The starting design was a 65-residue minibinder whose two helices lay against the strands and neighboring loops of a DUF4440 domain-containing protein from Bacteroidota.

Target sequence: MDKIKITRENVVEAENKLFSAQLVSDVDILNQLLHDDLVALAPTGQILTKEMDLYAHKAKTMIIEDASTEIDNIEIMGDTALSIVTMTAKGKMMGTPIEGKFRYLRVWKRFDDTLKVIGASFMQLLD

Starting binder sequence: MSKKLKQRIINIIKLAIKLTKAQLKVDLEKYAKKGDEEKIEEVKKFYGEQLDIQKKLLEEVLADD

Backbone model:
């Protein structure tokens, strides 16, 4: 990424890279894309950290078996961007099958010539 | 917890509340058009419970000094 500004294309590329890494549990790529101080809010109210997310992938306690995503919105605010993504997915969490439609909110921030997620939330959609 | 991290947590919860309220509105309008009263009540309950969790967490974080 050029270091001048965040562009919509930069955020789309980062979102696609994140999704691809999640699909195959590529912990090295996830480590690059997630800020060390990541704060993610789960629908249960639990605050999740980068370490917890990386461990879930490394230990295979979270497995995505089939998924597709759609980027619903991107809002750029200087060195930060907000993305809203809807994911339809099947997988397993702690060995338990999960399936549904989920909405992710991610806050991306530019650090030199790269983007990292500094904050996130996700929730299951009723439909 | 540092002041910077605490503020980040607060900001994320507020964004989650805003997004949940927006989704509630969209889904209510959808089922109001269809006249589906049973689904309207399901939508209110589903996202209302999410909002309750989010608002309680925000209260807890703000009180944590």
């Amino acid at each position: 990424m050029d270091k001048i500004k965040i562009t919509r294309e930069n955020v789309v590329e980062a979102e696609n890279k994140l999704f691809s890494a999640q699909l195959v549990s590529d912990v090295d790529i996830l480590n690059q894309l997630l800020h060390d101080d990541l704060v993610a809010l789960a629908p249960t109210g639990q605050i999740l950290t980068k370490e917890m997310d990386l461990y879930a992938h490394k230990a295979k306690t979270m497995i995505i078996e089939d998924a597709s995503t759609e980027i619903d919105n991107i809002e750029i605010m200087g060195d930060t961007a907000l993305s809203i993504v809807t994911m339809t997915a099947k997988g397993k969490m702690m060995g338990t099958p999960i399936e549904g439609k989920f909405r992710y909110l991610r806050v991306w921030k530019r650090f030199d010539d790269t983007l990292k997620v500094i904050g996130a939330s996700f929730m299951q959609l009723l439909d | 917890m540092s002041k910077k991290l605490k503020q980040r947590i607060i900001n994320i919860i507020k964004l989650a509340i805003k997004l949940t309220k927006a989704q509630l509105k969209v889904d209510l309008e959808k089922y109001a058009k269809k006249g589906d009263e049973e689904k309207i009540e399901e939508v209110k309950k589903f996202y209302g419970e999410q909002l309750d969790i989010q608002k309680k967490l925000l209260e807890e974080v703000l009180a944590d000094d």

Along binder helix 1, Leu5, Arg8 and Ile9 gathered around target Val39, Ile12 covered Gly119, and Leu15 and Leu19 met Leu105. Binder Gln23 hydrogen-bonded to target Arg103. From helix 2, Phe46 and Tyr47 lay along the target's C-terminal tail, and Leu57 rested on its Gly45.

All structures and binding effects here are model predictions, and experiments might show otherwise. Each variant was made from the best design so far, called the reference, and compared with it.

## Variant 1: K39R/Y47V

The K39R/Y47V variant was predicted to keep its affinity. On helix 2, Arg39 preserved the lysine's salt bridge with target Asp127. Val47 only grazed target Met123, giving up the tyrosine's packing and its hydrogen bond to the Leu126 backbone. New contacts, including a bond from binder Gln50 to the target Gln124 backbone, may have compensated. The starting design remained the reference.

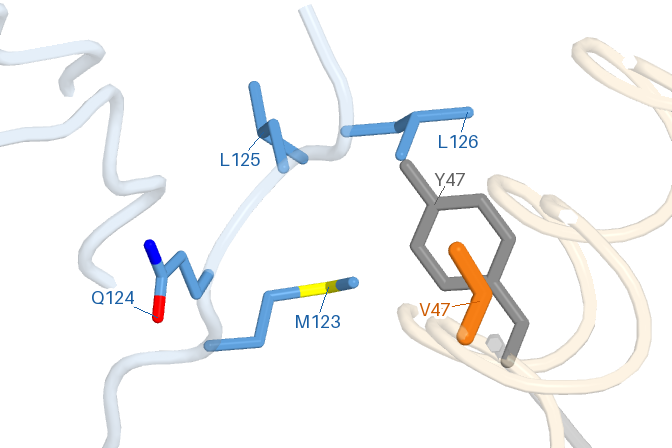
Y47V beside target Met123, Gln124, Leu125 and Leu126, with the old side chain in gray, the new one in orange and target residues in blue. The close-ups each come from a single predicted structure, whose polar contacts are dashed; a bond that most other predictions lack is treated as absent in the text.

## Variant 2: Q23V

Q23V was examined next, and predicted binding was diminished by it. Valine still touched target Leu125 but, lacking a polar group, could not replace the glutamine's hydrogen bond to Arg103. Leaving that arginine without a bonding partner on the binder was a plausible cost, and the replacement was dropped.

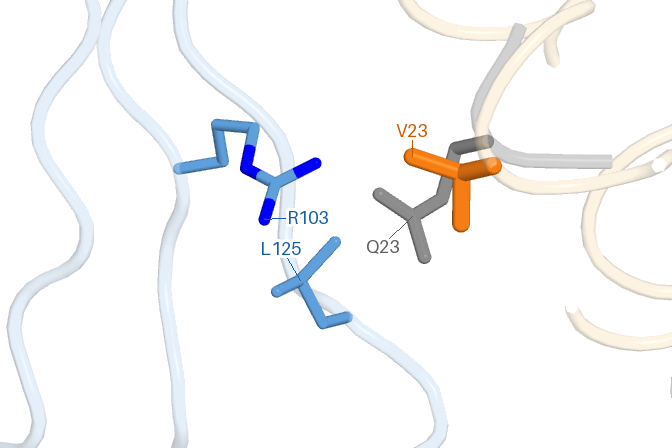
Q23V with target Arg103 and Leu125.

## Variant 3: R8E/K30G

Relative to the reference, R8E/K30G weakened the modelled association. Binder Arg8 had bonded to the backbone of target Asp37 and leaned on Val39 and Ile118, whereas Glu8, shorter and negatively charged, only brushed Ile118. Gly30 lost a faint contact with target Asp127, and the bonds from binder Tyr31 and Lys39 to that aspartate disappeared too. Either replacement could have been responsible, and neither was kept.

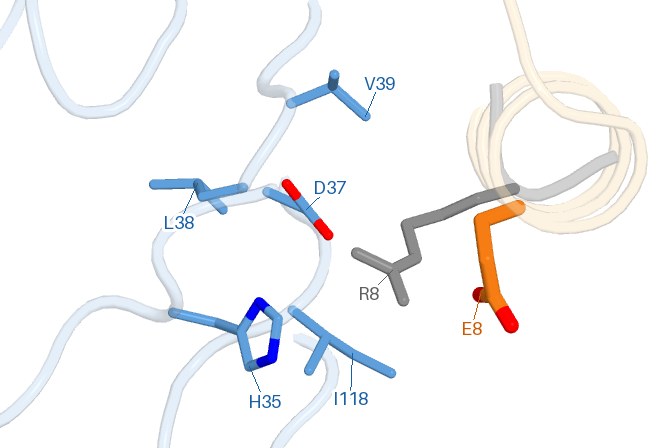
R8E with target His35, Asp37, Leu38, Val39 and Ile118.

## Variant 4: A16I/Y31K/F46Y

The A16I/Y31K/F46Y variant was computed to be a far worse binder than the reference. It could not be placed reliably on the target, so its contacts were unknown. Previously, binder Ala16 had sat near target Leu41 and Ser121, Tyr31 had bonded to Asp127, and Phe46 had lain along Gln124, Leu125 and Leu126. Added bulk at position 16 or a hydroxyl at 46 may have fitted poorly, but the effects could not be separated. All three were discarded.

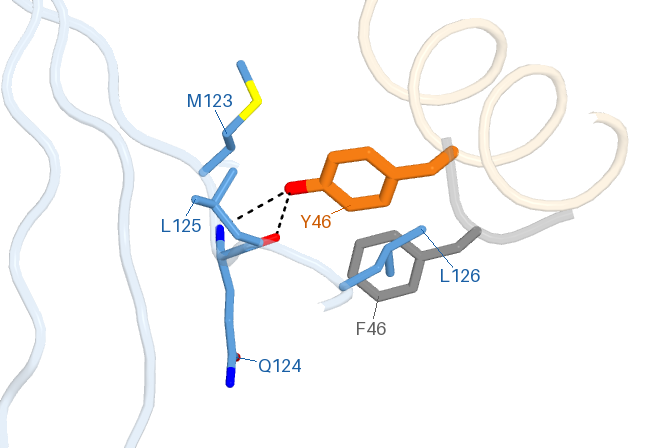
F46Y with target Met123, Gln124, Leu125 and Leu126.

## Variant 5: Y31R/K39F

Introduced into the binder, Y31R/K39F compromised the predicted affinity. Arg31 turned the tyrosine's hydrogen bond with target Asp127 into a salt bridge. Phe39, however, lost the lysine's salt bridge and found no lasting partner, while binder Glu42 slipped off target Leu126. Moving the positive charge between helices apparently did not offset these losses, and the reference stood.

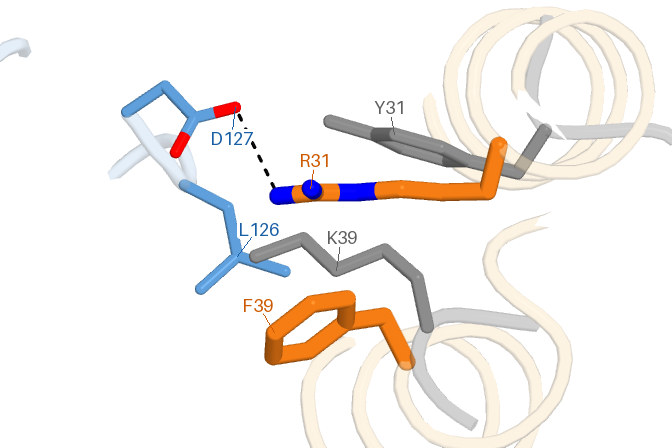
Y31R and K39F with target Leu126 and Asp127.

## Variant 6: I53E

The I53E variant lost affinity in the prediction. On helix 2, Ile53 had skimmed the target's Pro43 to Gly45 turn, and glutamate pressed more closely on Thr44. Despite further gains near the tail, binder Arg8 lost its hold on target Asp37 and Val39, and Leu57 left Gly45. The charged side chain may have shifted the binder's seating, and it was not retained.

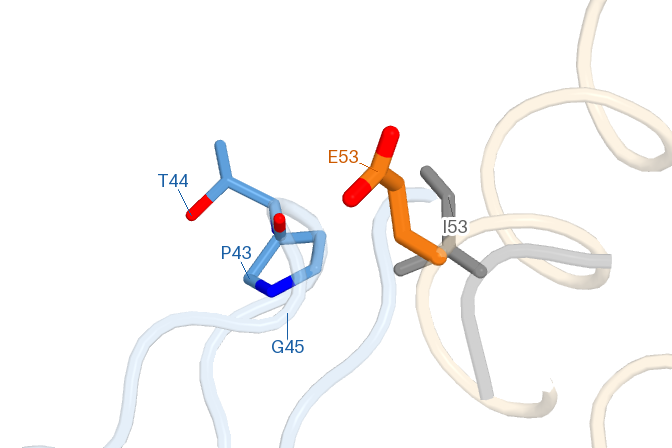
I53E with target Pro43, Thr44 and Gly45.

## Variant 7: I12V/L57Q

With I12V/L57Q, modelled binding was enhanced. Val12 covered target Gly119 with one carbon fewer than isoleucine. Gln57 stayed against target Gly45 and added a backbone hydrogen bond that leucine could not make. Binder Ile9, Ile13 and Gln50 also gained packing against target Ile47, Leu41 and Met123 respectively, suggesting a closer overall fit. This variant became the reference.

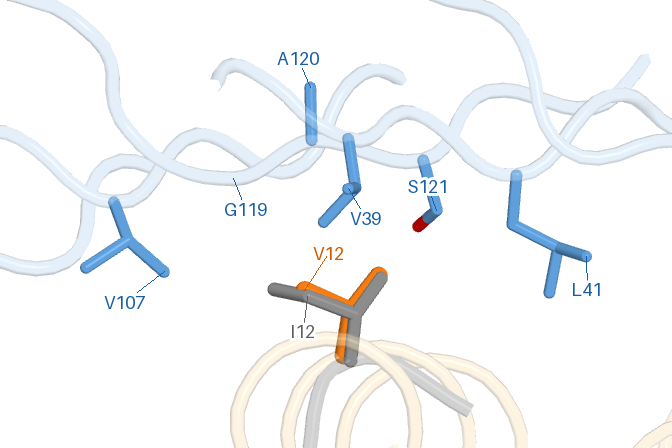
I12V with target Val39, Leu41, Val107, Gly119, Ala120 and Ser121.

## Variant 8: V12I

Compared with the new reference, V12I was predicted to weaken the association. Isoleucine reached target Leu41 as well as Gly119, but binder Arg8 lost its packing with Val39, and Gln50 with Met123. Because Gln57 was still present, this reversal isolated a benefit of valine. The smaller residue probably let the helix settle closer to the strands, and Val12 stayed.

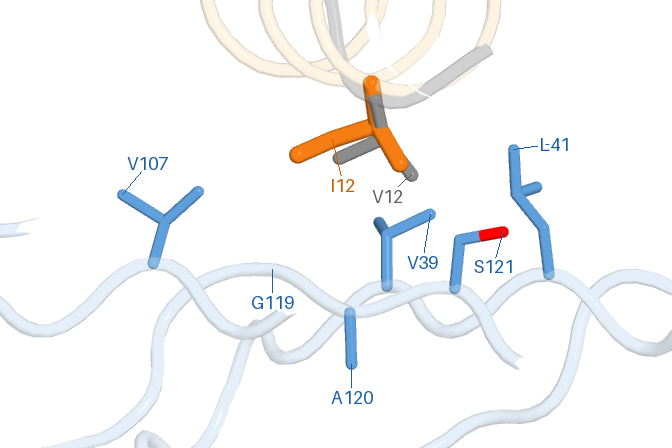
V12I with target Val39, Leu41, Val107, Gly119, Ala120 and Ser121.

## Variant 9: L19N

The L19N variant was a better predicted binder than the reference. Leu19 had made nonpolar contacts with target Ile84, Arg103 and Leu105. Asparagine gave up Ile84, stayed against Arg103 and Leu105, and hydrogen-bonded to the arginine. That polar pairing seemed to outweigh the loss of binder Leu15's contact with Leu105 and of Gln57's bond to Gly45. Asn19 was carried forward.

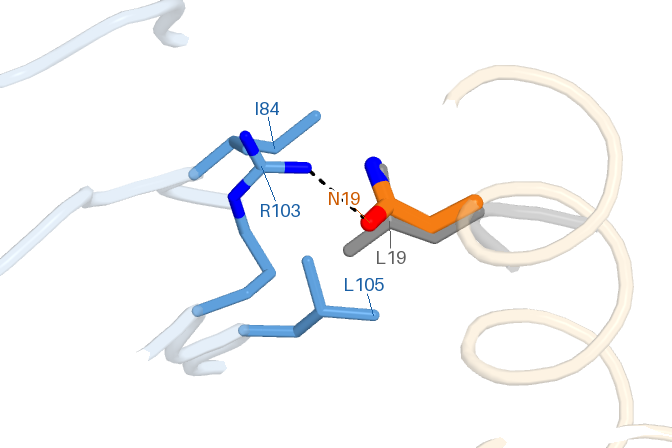
L19N with target Ile84, Arg103 and Leu105.

## Variant 10: Q50V

Placing Q50V in the binder severely compromised the computed affinity, and no dependable bound arrangement emerged. Gln50 had extended from helix 2 to target Met123. Valine is shorter, nonpolar and less suited to a helix, so it may have failed to span the gap or disturbed the helix itself. Glutamine was kept.

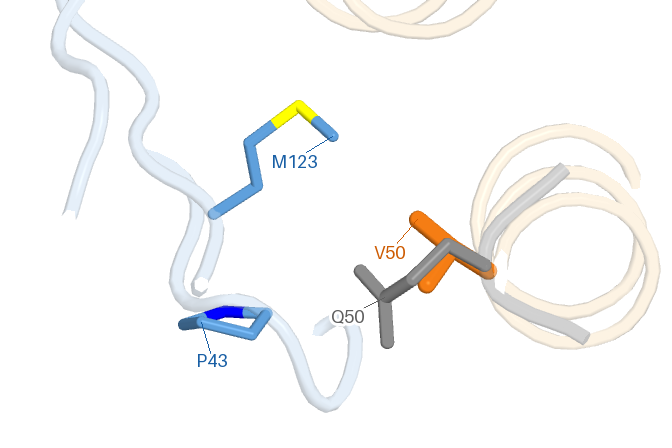
Q50V with target Pro43 and Met123.

## Variant 11: N19H/E42K

The N19H/E42K variant was expected to lose much of its affinity. His19 touched target Ile84 and Leu105 but no longer engaged Arg103, while Lys42 made only glancing contact with Leu126, where glutamate had rested. The result fitted the idea that position 19 did best when bonded to Arg103, although the charge reversal at 42 may have contributed. Both were rejected.

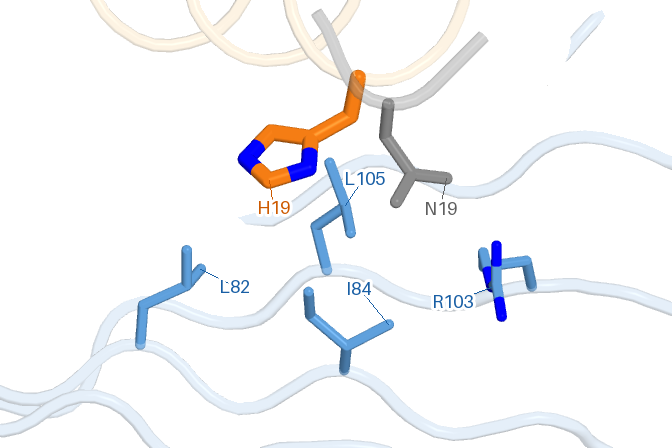
N19H with target Leu82, Ile84, Arg103 and Leu105.

## Variant 12: V12H

When V12H was examined, predicted binding was greatly diminished, and the binder's position became uncertain. Valine had fitted over target Gly119, where the strand offers a flat patch. As even isoleucine had done worse there, a bulky, polar ring probably had too little room. The reference was unchanged.

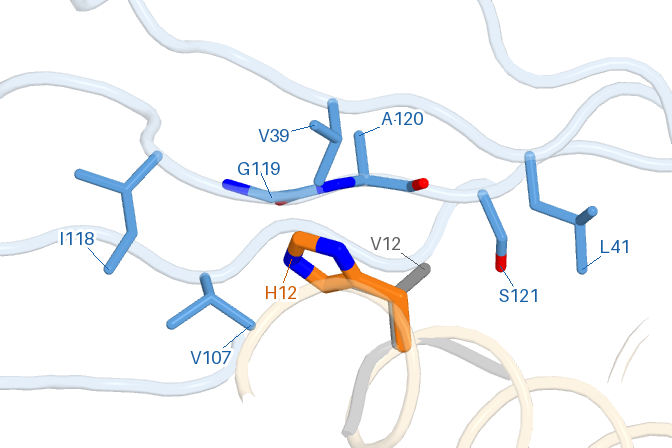
V12H laid onto the earlier design's pose, with target Val39, Leu41, Val107, Ile118, Gly119, Ala120 and Ser121.

## Variant 13: K30H/Q57L

Against the reference, K30H/Q57L sharply weakened the modelled association and left no trustworthy complex. Binder Lys30 had by now formed a salt bridge with target Asp127, which a mostly neutral histidine would struggle to maintain. Gln57 had rested on target Gly45, but so had leucine in the starting design, so these contacts did not readily explain so large a drop. Neither replacement was adopted.

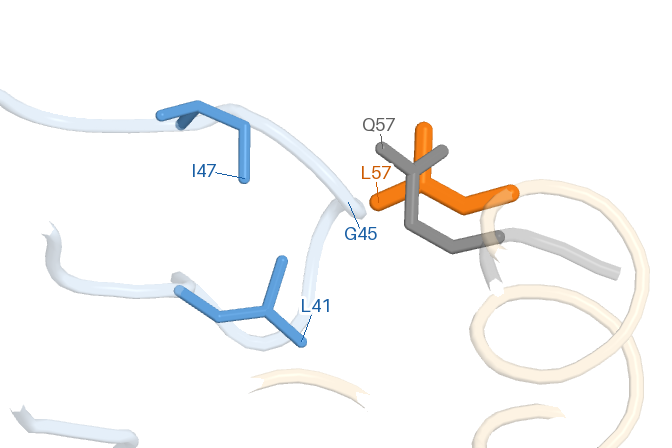
Q57L with target Leu41, Gly45 and Ile47.

## Variant 14: L5R/Q23V/Q54E

The L5R/Q23V/Q54E variant was predicted to bind better than the reference. Arg5 traded leucine's packing on target Val39 for light contacts around Asp37 and Thr49, and Glu54 remained marginal near Leu41. Val23 lost the hydrogen bond to target Arg103 but nestled against Arg103, Met123 and Leu125, while binder Leu15 regained Leu105.

Q23V alone had been unfavorable in the starting design. Now Asn19 supplied a bond to Arg103, which may have freed position 23 for nonpolar packing. No single replacement could be credited, and all three entered the reference.

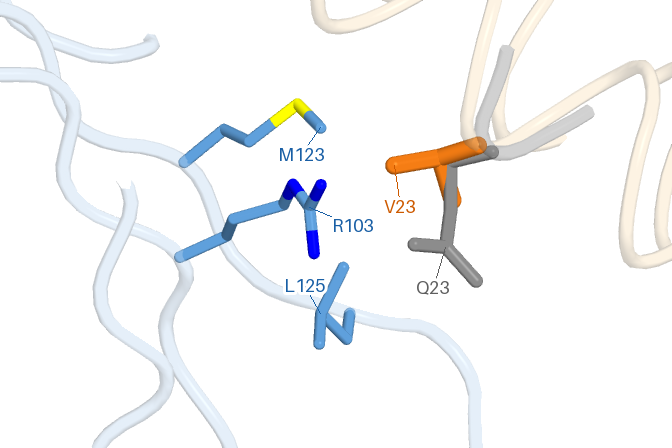
Q23V with target Arg103, Met123 and Leu125.

## Variant 15: Y47E

Introducing Y47E gave a much lower predicted affinity. Tyr47 had lain against target Leu125 and Leu126 and bonded to the Leu126 backbone. Glutamate made no persistent contact, and binder Asn19 also lost its bond to Arg103. Since valine had been tolerated here alongside K39R, the trouble may have been a negative charge beside the leucines, more than the missing ring. Tyr47 was retained.

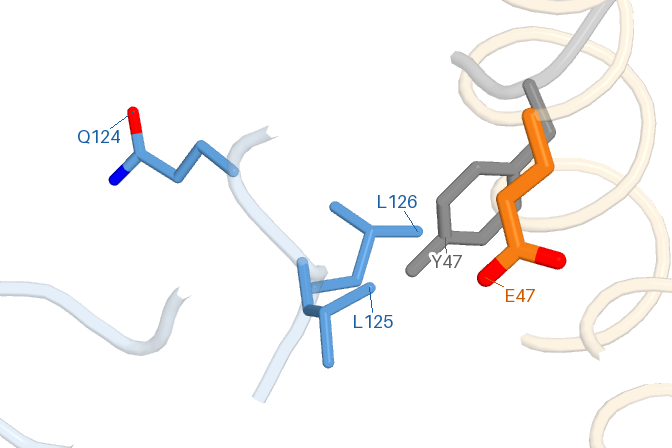
Y47E with target Gln124, Leu125 and Leu126.

## Variant 16: E42D/V43A/Q50D

The E42D/V43A/Q50D variant lost modelled affinity. Each replacement shortened a helix 2 side chain. Asp42 drew back from target Leu126, which Ala43, like the valine before it, scarcely reached. Asp50 lost the glutamine's hydrogen bond to the target Pro43 backbone and its close contact with Met123, which binder Val23 also left. Insufficient reach was a likely cause, and the variant was set aside.

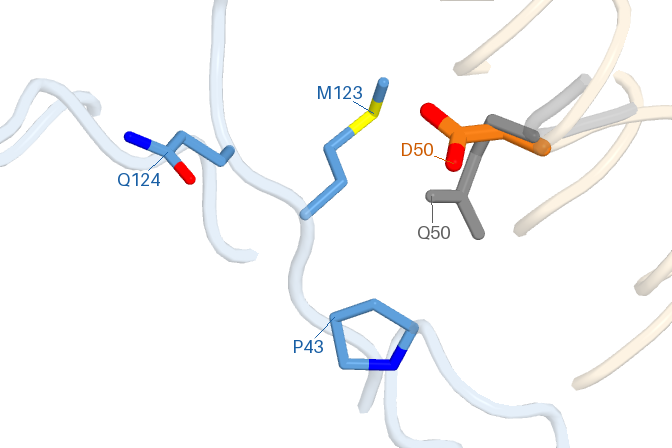
Q50D with target Pro43, Met123 and Gln124.

## Variant 17: L15N/K30P/Q50K

With L15N/K30P/Q50K, computed binding was greatly diminished, and no reliable placement was found. Asn15 put a polar group where leucine had met target Leu82 and Leu105. Pro30, replacing a lysine near target Asp127, risked breaking helix 1. Lys50 had length but lacked the amide that had bonded to target Pro43. Any of these could have mattered, and none was kept.

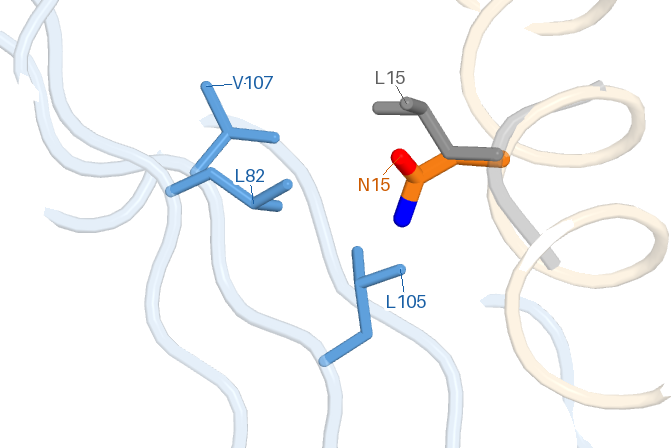
L15N laid onto the earlier design's pose, with target Leu82, Leu105 and Val107.

## The resulting design

The best design was variant 14, carrying L5R/I12V/L19N/Q23V/Q54E/L57Q. It was predicted to bind far better than the starting design, with a confidently modelled interface.

Final binder sequence: MSKKRKQRIINVIKLAIKNTKAVLKVDLEKYAKKGDEEKIEEVKKFYGEQLDIEKKQLEEVLADD

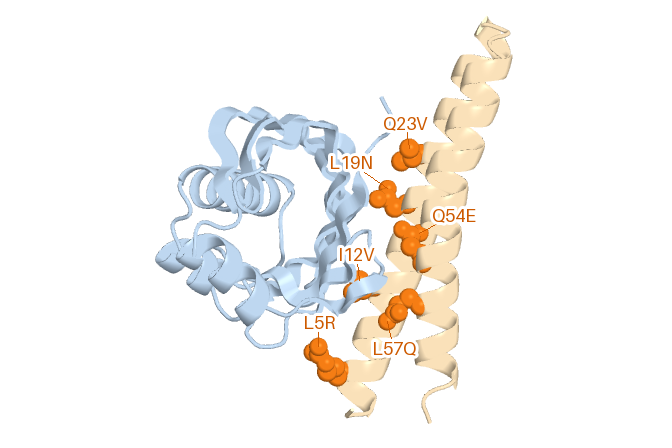
The whole final complex, with the target in pale blue, the binder in pale orange and side chains that differ from the start as orange spheres.

Along helix 1, the predictions favored nonpolar side chains against the target's strands: Ile9 on Val39 and Ile47, Ile13 on Leu41, and Leu15 on Leu82 and Leu105. Over target Gly119, the small Val12 did better than isoleucine or histidine. Binder Arg8 held one end of the site through the Asp37 backbone. Target Arg103 appeared to want a hydrogen-bond partner, supplied by Asn19, with Val23 packing beside it.

On helix 2, the predictions favored Gln50, whose length and amide linked target Met123 and Pro43. The target's tail was held by the aromatic Phe46 and Tyr47, helped by Glu42. Binder Asp27 remained close to the like-charged target Asp127, a possible repulsion that no variant tested.

The predictions argued against bulk at binder position 12, glutamate at 47 or 53, valine at 50, and leaving target Arg103 without a polar partner. Evidence against an acid at 8, a polar residue at 15 or proline at 30 was weaker, because each came with other replacements.